A helical minibinder against a DUF1697 domain-containing protein

The binder covers a surface of this DUF1697 domain-containing protein made of several strands and their neighbouring loops, with helices at the edges. It is a 63-residue, three-helix design that meets the target mainly through helix 1.

Target sequence: MTTYVALLRGIGPINPNMRPAKLKWGFEEMGFKNVRTVISSGNVVFESSSKSEASLEIKIEEDLPKILGFVSTTTVRSLSDMEKLLNKNPAKGITHGNENYILVTFFKHHSAKLRTLPKSGAGYKVLGVYKKEVCIVYNNQESKTPLIMQKLEKEFNKEITSRTWKTVERIVNKMNVAT

Starting binder: NEELRAEAFDFMISHKQYLQDQPGAKITKESAEEYLEAFAEENPSPELTRLLREELEREIANQ

Predicted structure:
Amino acid sequence: MTTYVALLRGIGPINPNMRPAKLKWGFEEMGFKNVRTVISSGNVVFESSSKSEASLEIKIEEDLPKILGFVSTTTVRSLSDMEKLLNKNPAKGITHGNENYILVTFFKHHSAKLRTLPKSGAGYKVLGVYKKEVCIVYNNQESKTPLIMQKLEKEFNKEITSRTWKTVERIVNKMNVAT
Amino acid sequence: NEELRAEAFDFMISHKQYLQDQPGAKITKESAEEYLEAFAEENPSPELTRLLREELEREIANQ
């Protein structure tokens, strides 16, 4: 059994089937074990004997509309992958606060397009580019800050999802807690 | 509180993505109020609710 997190895109309480208790129930109906959520933005920790993140992504994306009645692009990471991301420590010396948010954008696939992303611009600085993640510090006081997020959405559309670094830490802590 | 502010920002980002299938997917005053009404049903802390409203309002102003 391997511990995974599913990062569901576009989750919120307006659709009651996206709320944590319903997500937990839905993942249990998919056959996953030890299902737990981390905050209400679609972070579902579970255990599976599967060895393939890509196969889990496909299964969850296929089962969500059948079981819960909604579509969500889903990115799956193992505990090992999430710990490797934390160990890269791209946010070293930067505190998430009122003016700075550190975001990790997760990609379903490796993309060479990320090498053409400017390392900084109005309201942002790239802290790290990895195989399937990018970490950016984002200044929420800069009116042009949404342009970098808009650029990423345009280039990758539904194949990306983002979490703050604080939420990544919370996810890894949850994944490390025994049942 | 920095953890709650990060959590509120995660919720704002996720709400934008929830709207993504609409042309010009962006947060409006109406979608933000609908989100906050639904959010209240989960009994969040008052501090988290205030911070989420701040992030939603800031995003609307920046769009």
């Amino acid at each position: 059994m391997t511990t995974y997190v599913a990062l569901l895109r576009g989750i919120g309480p307006i659709n009651p089937n996206m709320r944590p208790a319903k997500l937990k129930w839905g993942f249990e109906e998919m056959g996953f074990k030890n299902v737990r959520t981390v905050i209400s933005s679609g972070n579902v920790v579970f255990e599976s004997s599967s060895k393939s993140e890509a196969s889990l992504e496909i299964k969850i994306e296929e089962d969500l509309p059948k079981i819960l009645g909604f579509v969500s692009t889903t990115t799956v990471r193992s505990l090992s992958d999430m710990e490797k991301l934390l160990n890269k420590n791209p946010a070293k010396g930067i505190t998430h606060g009122n003016e700075n948010y550190i975001l990790v954008t997760f990609f379903k696939h490796h993309s060479a397009k990320l090498r053409t992303l400017p390392k900084s611009g109005a309201g942002y600085k790239v802290l790290g580019v990895y195989k399937k993640e990018v970490c950016i510090v984002y200044n929420n006081q800069e009116s042009k800050t949404p342009l970098i997020m808009q650029k990423l959405e345009k280039e990758f559309n539904k194949e990306i999802t983002s979490r703050t670094w604080k939420t990544v830490e919370r996810i890894v802590n949850k994944m490390n807690v025994a049942t | 509180n920095e953890e709650l502010r990060a959590e509120a920002f995660d919720f704002m980002i996720s709400h934008k993505q929830y709207l993504q299938d609409q042309p010009g997917a962006k947060i409006t005053k109406e979608s933000a109020e609908e989100y906050l009404e639904a959010f209240a049903e989960e009994n969040p802390s008052p501090e988290l609710t205030r911070l989420l409203r701040e992030e939603l309002e800031r995003e609307i102003a920046n769009q």

All structures and binding outcomes are computed predictions, and none has been measured. Substitutions are in the binder, and each mutant is compared with the parent sequence, the best design up to that point.

1. Q17E/I27V/Y35N ranks better and becomes the parent sequence. In helix 1, Q17 lies against target R9 and hydrogen-bonds to target E153. E17 instead bonds to target T161 and the backbone of G10 and S162, which may outweigh the nearby like charge of E153. N35, in helix 2, largely gives up the tyrosine's packing on target P13 and I14, and loop position 27 has no steady contact. The individual contributions are not separated.

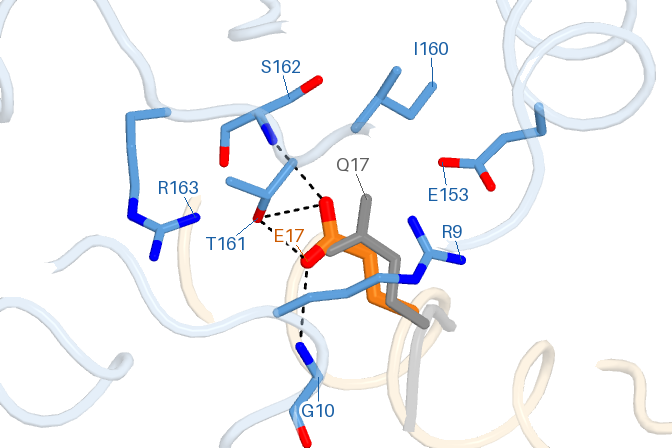
Q17E near target R9, G10, E153, T161 and S162, with the old side chain gray, the new one orange and target residues blue. Throughout, dashed lines are the polar contacts of just the one model drawn; the text counts only contacts that most of the models share.

2. F39Y leaves predicted affinity about the same and is not kept. This helix 2 ring still rests on target P13 and now reaches target S40, but binder F11 loses its packing on target I39 and S40. The changes may offset each other.

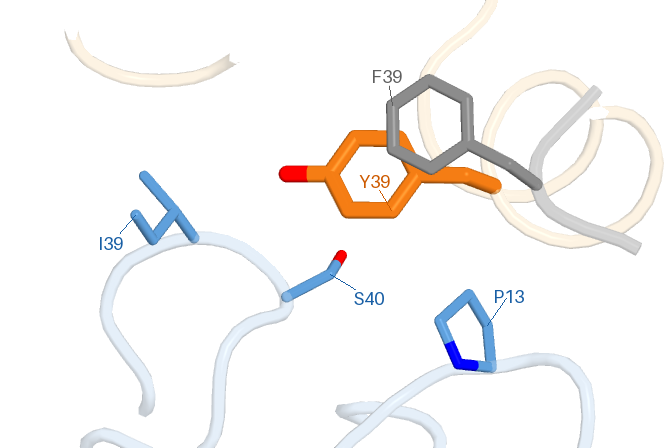
F39Y beside target P13, I39 and S40.

3. S14F/K16D ranks far worse, and no reliable binding pose emerges. In helix 1 of the parent sequence, S14 hydrogen-bonds to the backbone of target I11, while K16 only grazes target T145 and M149. A phenyl ring may not fit so close to the target backbone, though the charge reversal could also contribute.

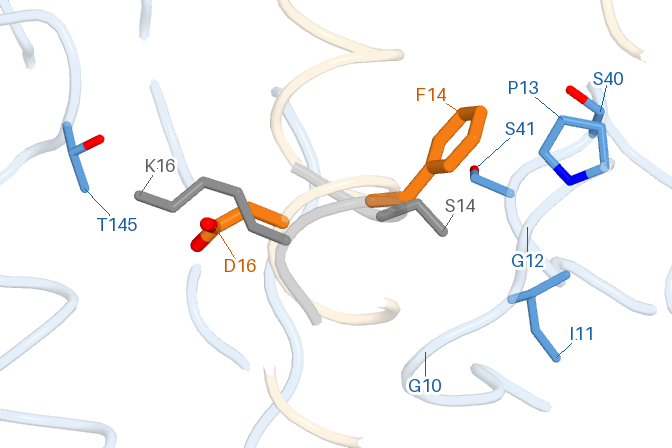
S14F/K16D with target G10, I11, G12, S41 and T145.

4. With E3D, predicted affinity rises, and the substitution is carried forward. Near the start of helix 1, the salt bridge moves from target R170 to target K166. The charge is unchanged, so the shorter side chain probably sits better against this basic patch.

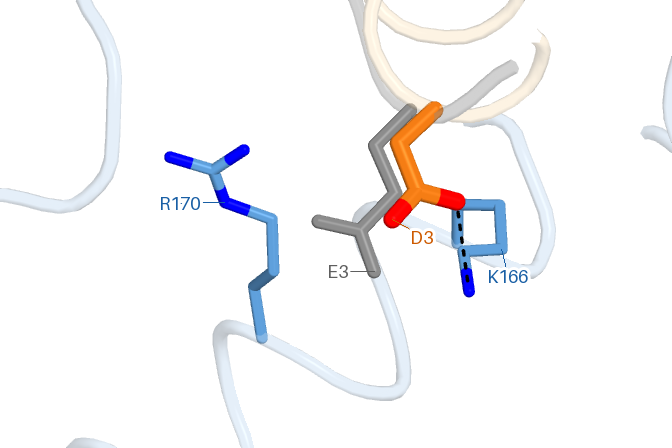
E3D with target K166 and R170.

5. E59T lowers predicted affinity and is dropped. Neither residue at this helix 3 position touches the target steadily, but binder F11 loses its packing on target I39, and binder E55 on target Y101. Threonine is a weaker helix former and may act indirectly.

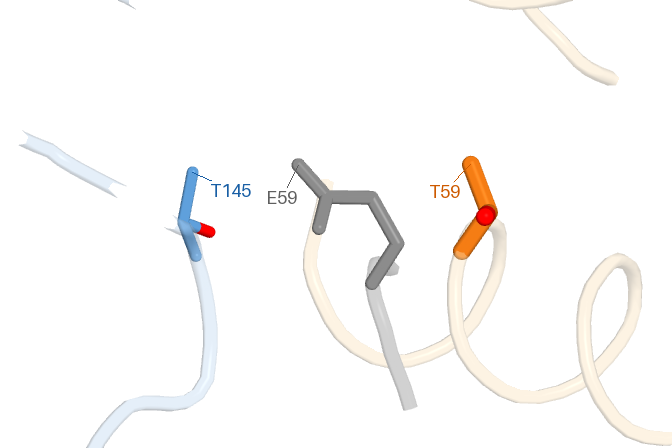
E59T near target T145.

6. For E17Q/N35Y, which restores two starting residues, computed binding goes down. Q17 keeps the hydrogen bond to target T161 but loses those to the backbone of target G10 and S162. Y35 regains target P13 and I14, while binder Y18 loses I14. The parent's E17/N35 pair stays, plausibly favored because a carboxylate accepts backbone hydrogen bonds well.

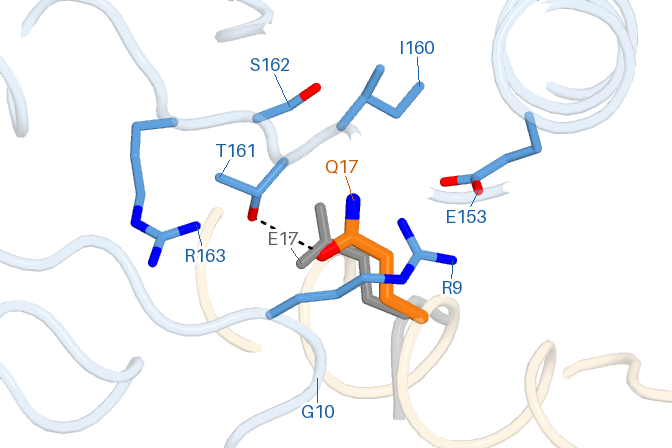
E17Q with target R9, G10, T161 and S162.

7. R58Y ranks worse and is set aside. Both helix 3 side chains lie against target N140, and tyrosine adds a hydrogen bond to its backbone. However, binder E55 no longer packs on target Y101, suggesting that the rigid ring disturbs its neighbours.

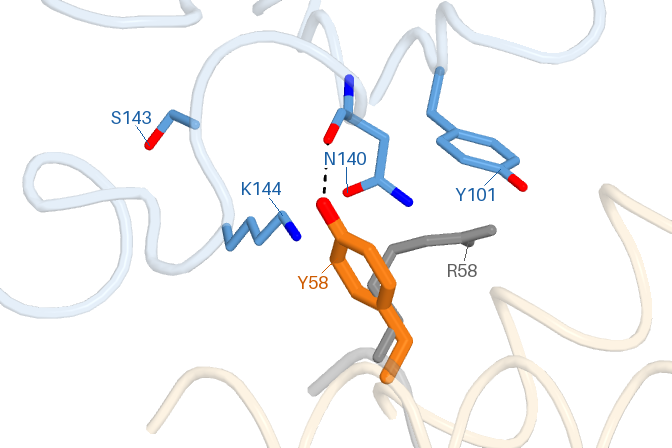
R58Y among target Y101, N140, S143 and K144.

8. The predicted effect of E41V/E42D is negative, so both helix 2 glutamates stay. Valine cannot keep the salt bridge from E41 to target R19. D42 forms one in its place but loses contact with target P20, and binder Y18 slips off target I14. The longer acids may suit this edge better.

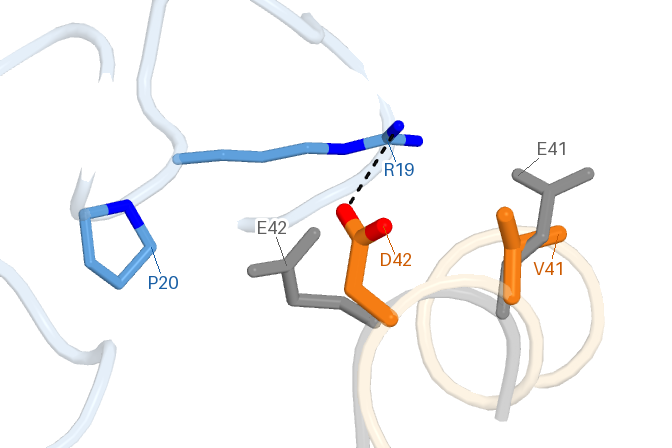
E41V/E42D beside target R19 and P20.

9. Predicted affinity is lower with Q20H, which is not retained. This helix 1 position trades packing on target E153 for a hydrogen bond to target R9, and binder D21 gains contact with target K158. These contacts do not clearly explain the decline.

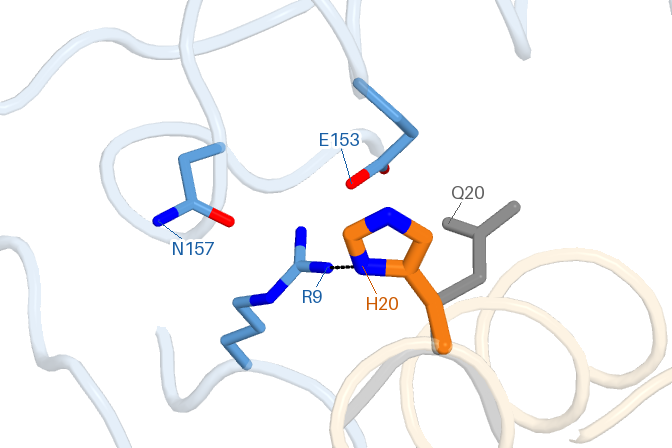
Q20H with target R9, E153 and N157.

10. E7V/F9T/E17W ranks far worse and is discarded. All three sites are in helix 1. V7 still touches target I39 but loses the salt bridge to target R170. T9 keeps target Y101 and T164 but no longer reaches L103. W17 lies across target R9, I160, T161 and S162 without the glutamate's hydrogen bonds. Any of these losses could contribute.

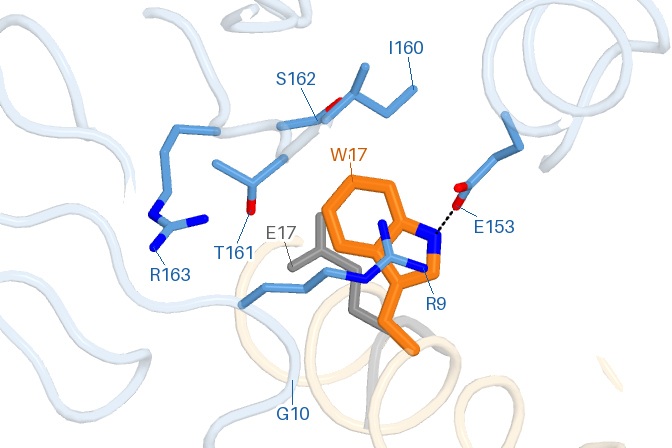
E17W against target R9, I160, T161 and S162.

11. Computed binding goes down with S14T, and serine stays. Threonine preserves the hydrogen bond to the backbone of target I11 and adds packing on target S41. Together with mutant 3, this suggests that the site has little room, even for an extra methyl group.

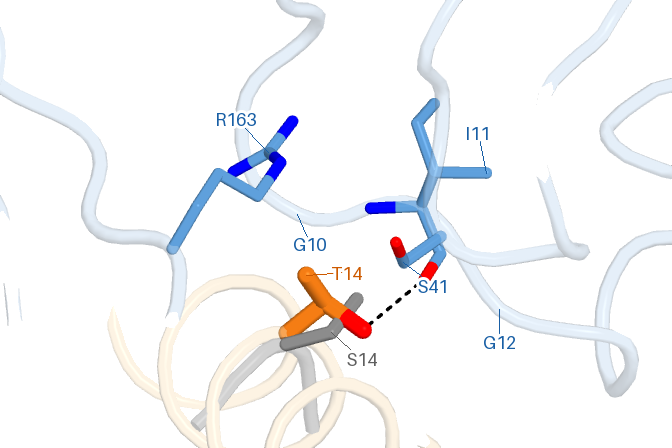
S14T beside target G10, I11, G12 and S41.

12. A61K makes no appreciable difference to predicted affinity and is not adopted. Neither helix 3 side chain contacts the target steadily, although neighbouring binder N62 gains contact with target S143.

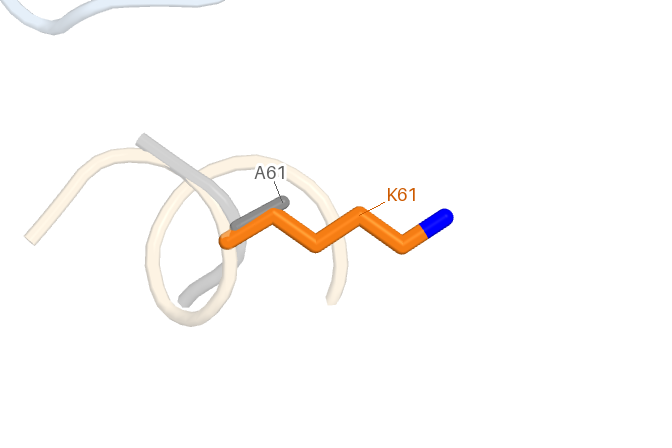
A61K, with no target residue close enough to be drawn.

13. Predicted affinity falls sharply with F39A/E59P, and the parent sequence stands. Position 39 has only glancing target contact before and after, and position 59 has no steady contact. Binder F11, however, leaves target I39, S40 and S41 for P13. Removing a ring may deprive F11 of support, and proline probably distorts helix 3.

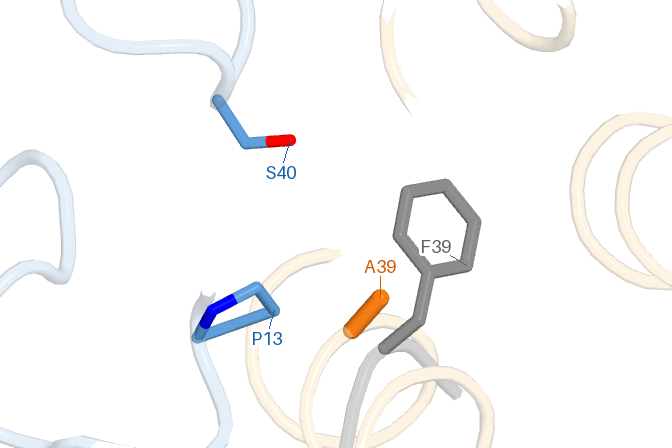
F39A near target P13 and S40.

14. F11Y/E17Q/E59F ranks about level and is not kept. In helix 1, Y11 retains the packing on target I39, S40 and S41 and adds hydrogen bonds to S40. F59 reaches target P146. Q17 bonds to target E153 and T161 but loses the backbone of G10 and S162, and binder S14 loses its bond to target I11. Gains and losses may cancel.

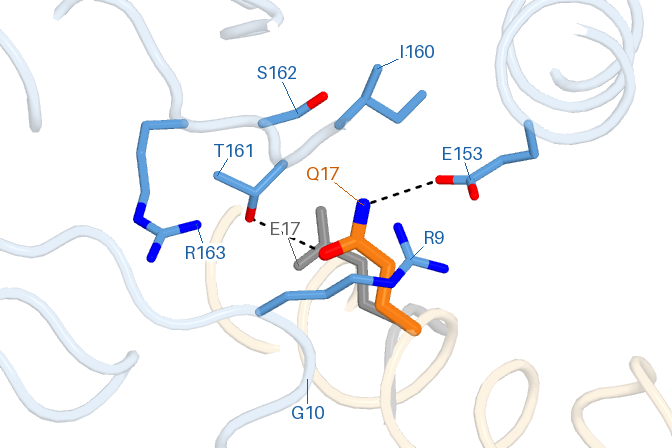
E17Q with target R9, G10, E153, T161 and S162.

15. R5W/E17N/Y18Q, all in helix 1, gives lower predicted affinity and is dropped. W5 packs on target G97 and N98, which the arginine only brushes. The shorter N17 keeps only its contact with target R9, and Q18 retains target G10 but loses I14 and M18. The lost hydrogen bonds and nonpolar packing probably outweigh the new contact.

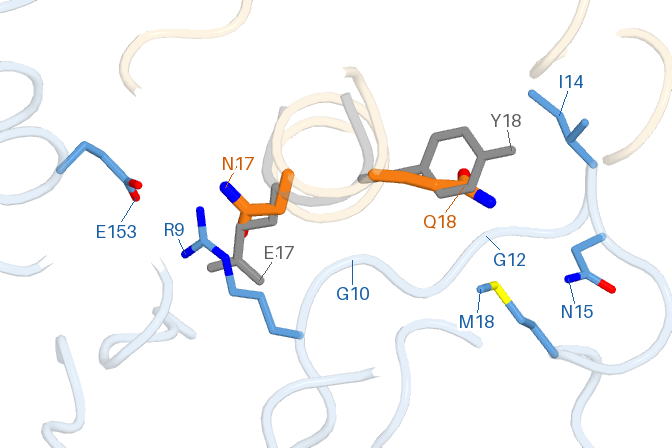
E17N/Y18Q with target R9, G10, I14 and M18.

16. The predicted effect of P23L/F39H is positive, giving a new parent sequence. H39 settles on target P13, which the phenylalanine now only skims. Position 23 has no steady target contact, but replacing proline may regularize the end of helix 1. Binder E17 gains a salt bridge with target R9, and binder D21 packs on the same arginine. Neither substitution can be credited alone.

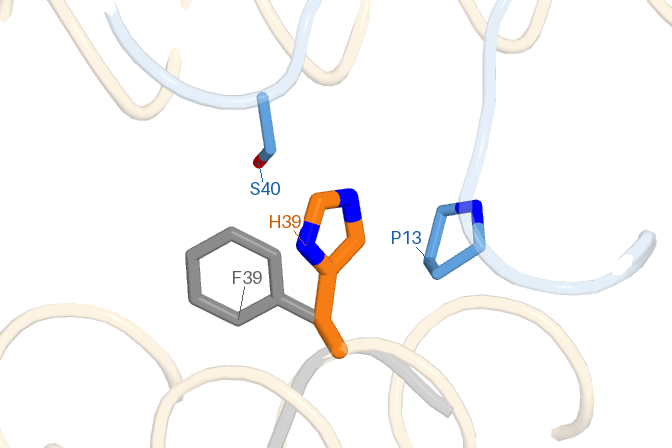
F39H beside target P13 and S40.

17. F11H leaves computed binding essentially unchanged, and phenylalanine stays. Histidine keeps contact with target S40 but loses I39 and S41, so the full packing of F11 appears dispensable in this background.

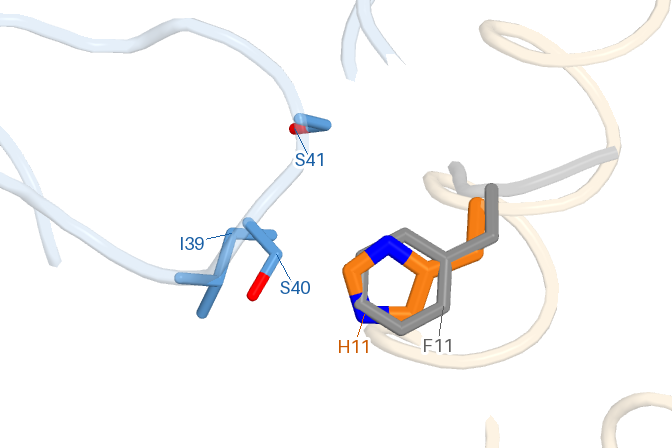
F11H with target I39, S40 and S41.

18. E7T/S14A ranks better and is kept. T7 replaces the salt bridge to target R170 with a hydrogen bond and gives up packing on target I39. A14 loses the bond to the backbone of target I11 and only lightly touches target G10, I11 and S41. Contacts alone do not explain the gain, although small, helix-favoring alanine fits the idea of a cramped site.

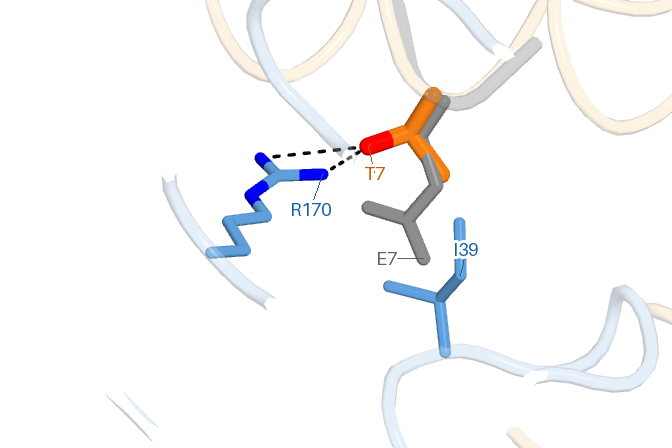
E7T with target I39 and R170.

Mutant 18 is the best design overall. It carries E3D/E7T/S14A/Q17E/P23L/I27V/Y35N/F39H, ranks far better than the start and has a confidently predicted interface.

Final binder: NEDLRATAFDFMIAHKEYLQDQLGAKVTKESAEENLEAHAEENPSPELTRLLREELEREIANQ

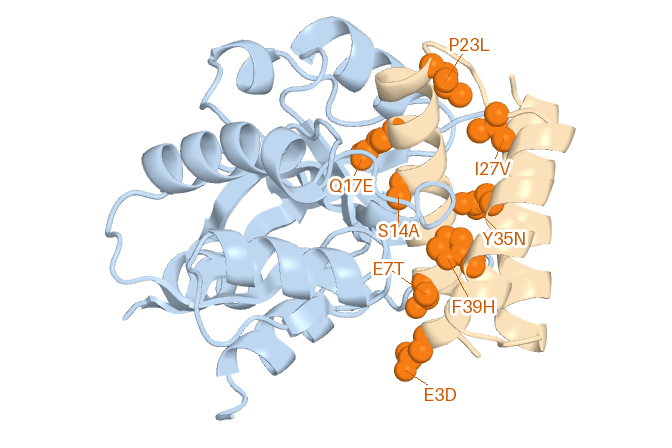
The final complex, with the target pale blue, the binder pale orange and side chains that differ from the start as orange spheres.

The predictions favor a binder whose first helix carries the interface with a mix of acidic and aromatic side chains. Aspartate at position 3 pairs with target K166. Glutamate at 17 meets target R9, T161 and the backbone of G10 and S162, and no mutant replacing it ranks better. Binder D10, never varied, hydrogen-bonds to target T164 and T167. Binder F9 covers target Y101, L103 and Y138, and binder Y18 covers target I14 and M18. Both rings seem worth keeping, though they are replaced only in combinations. Position 14 appears to need a small residue, position 11 tolerates histidine, and position 7 can meet target R170 without a charge.

On the flanking helices, the predictions favor a ring at 39 near target P13, glutamates at 41 and 42 beside target R19, and arginine over tyrosine at 58 against target N140. They argue against bulk at 14, histidine at 20 and poor helix formers at 59, even though that position makes no steady target contact in the final design.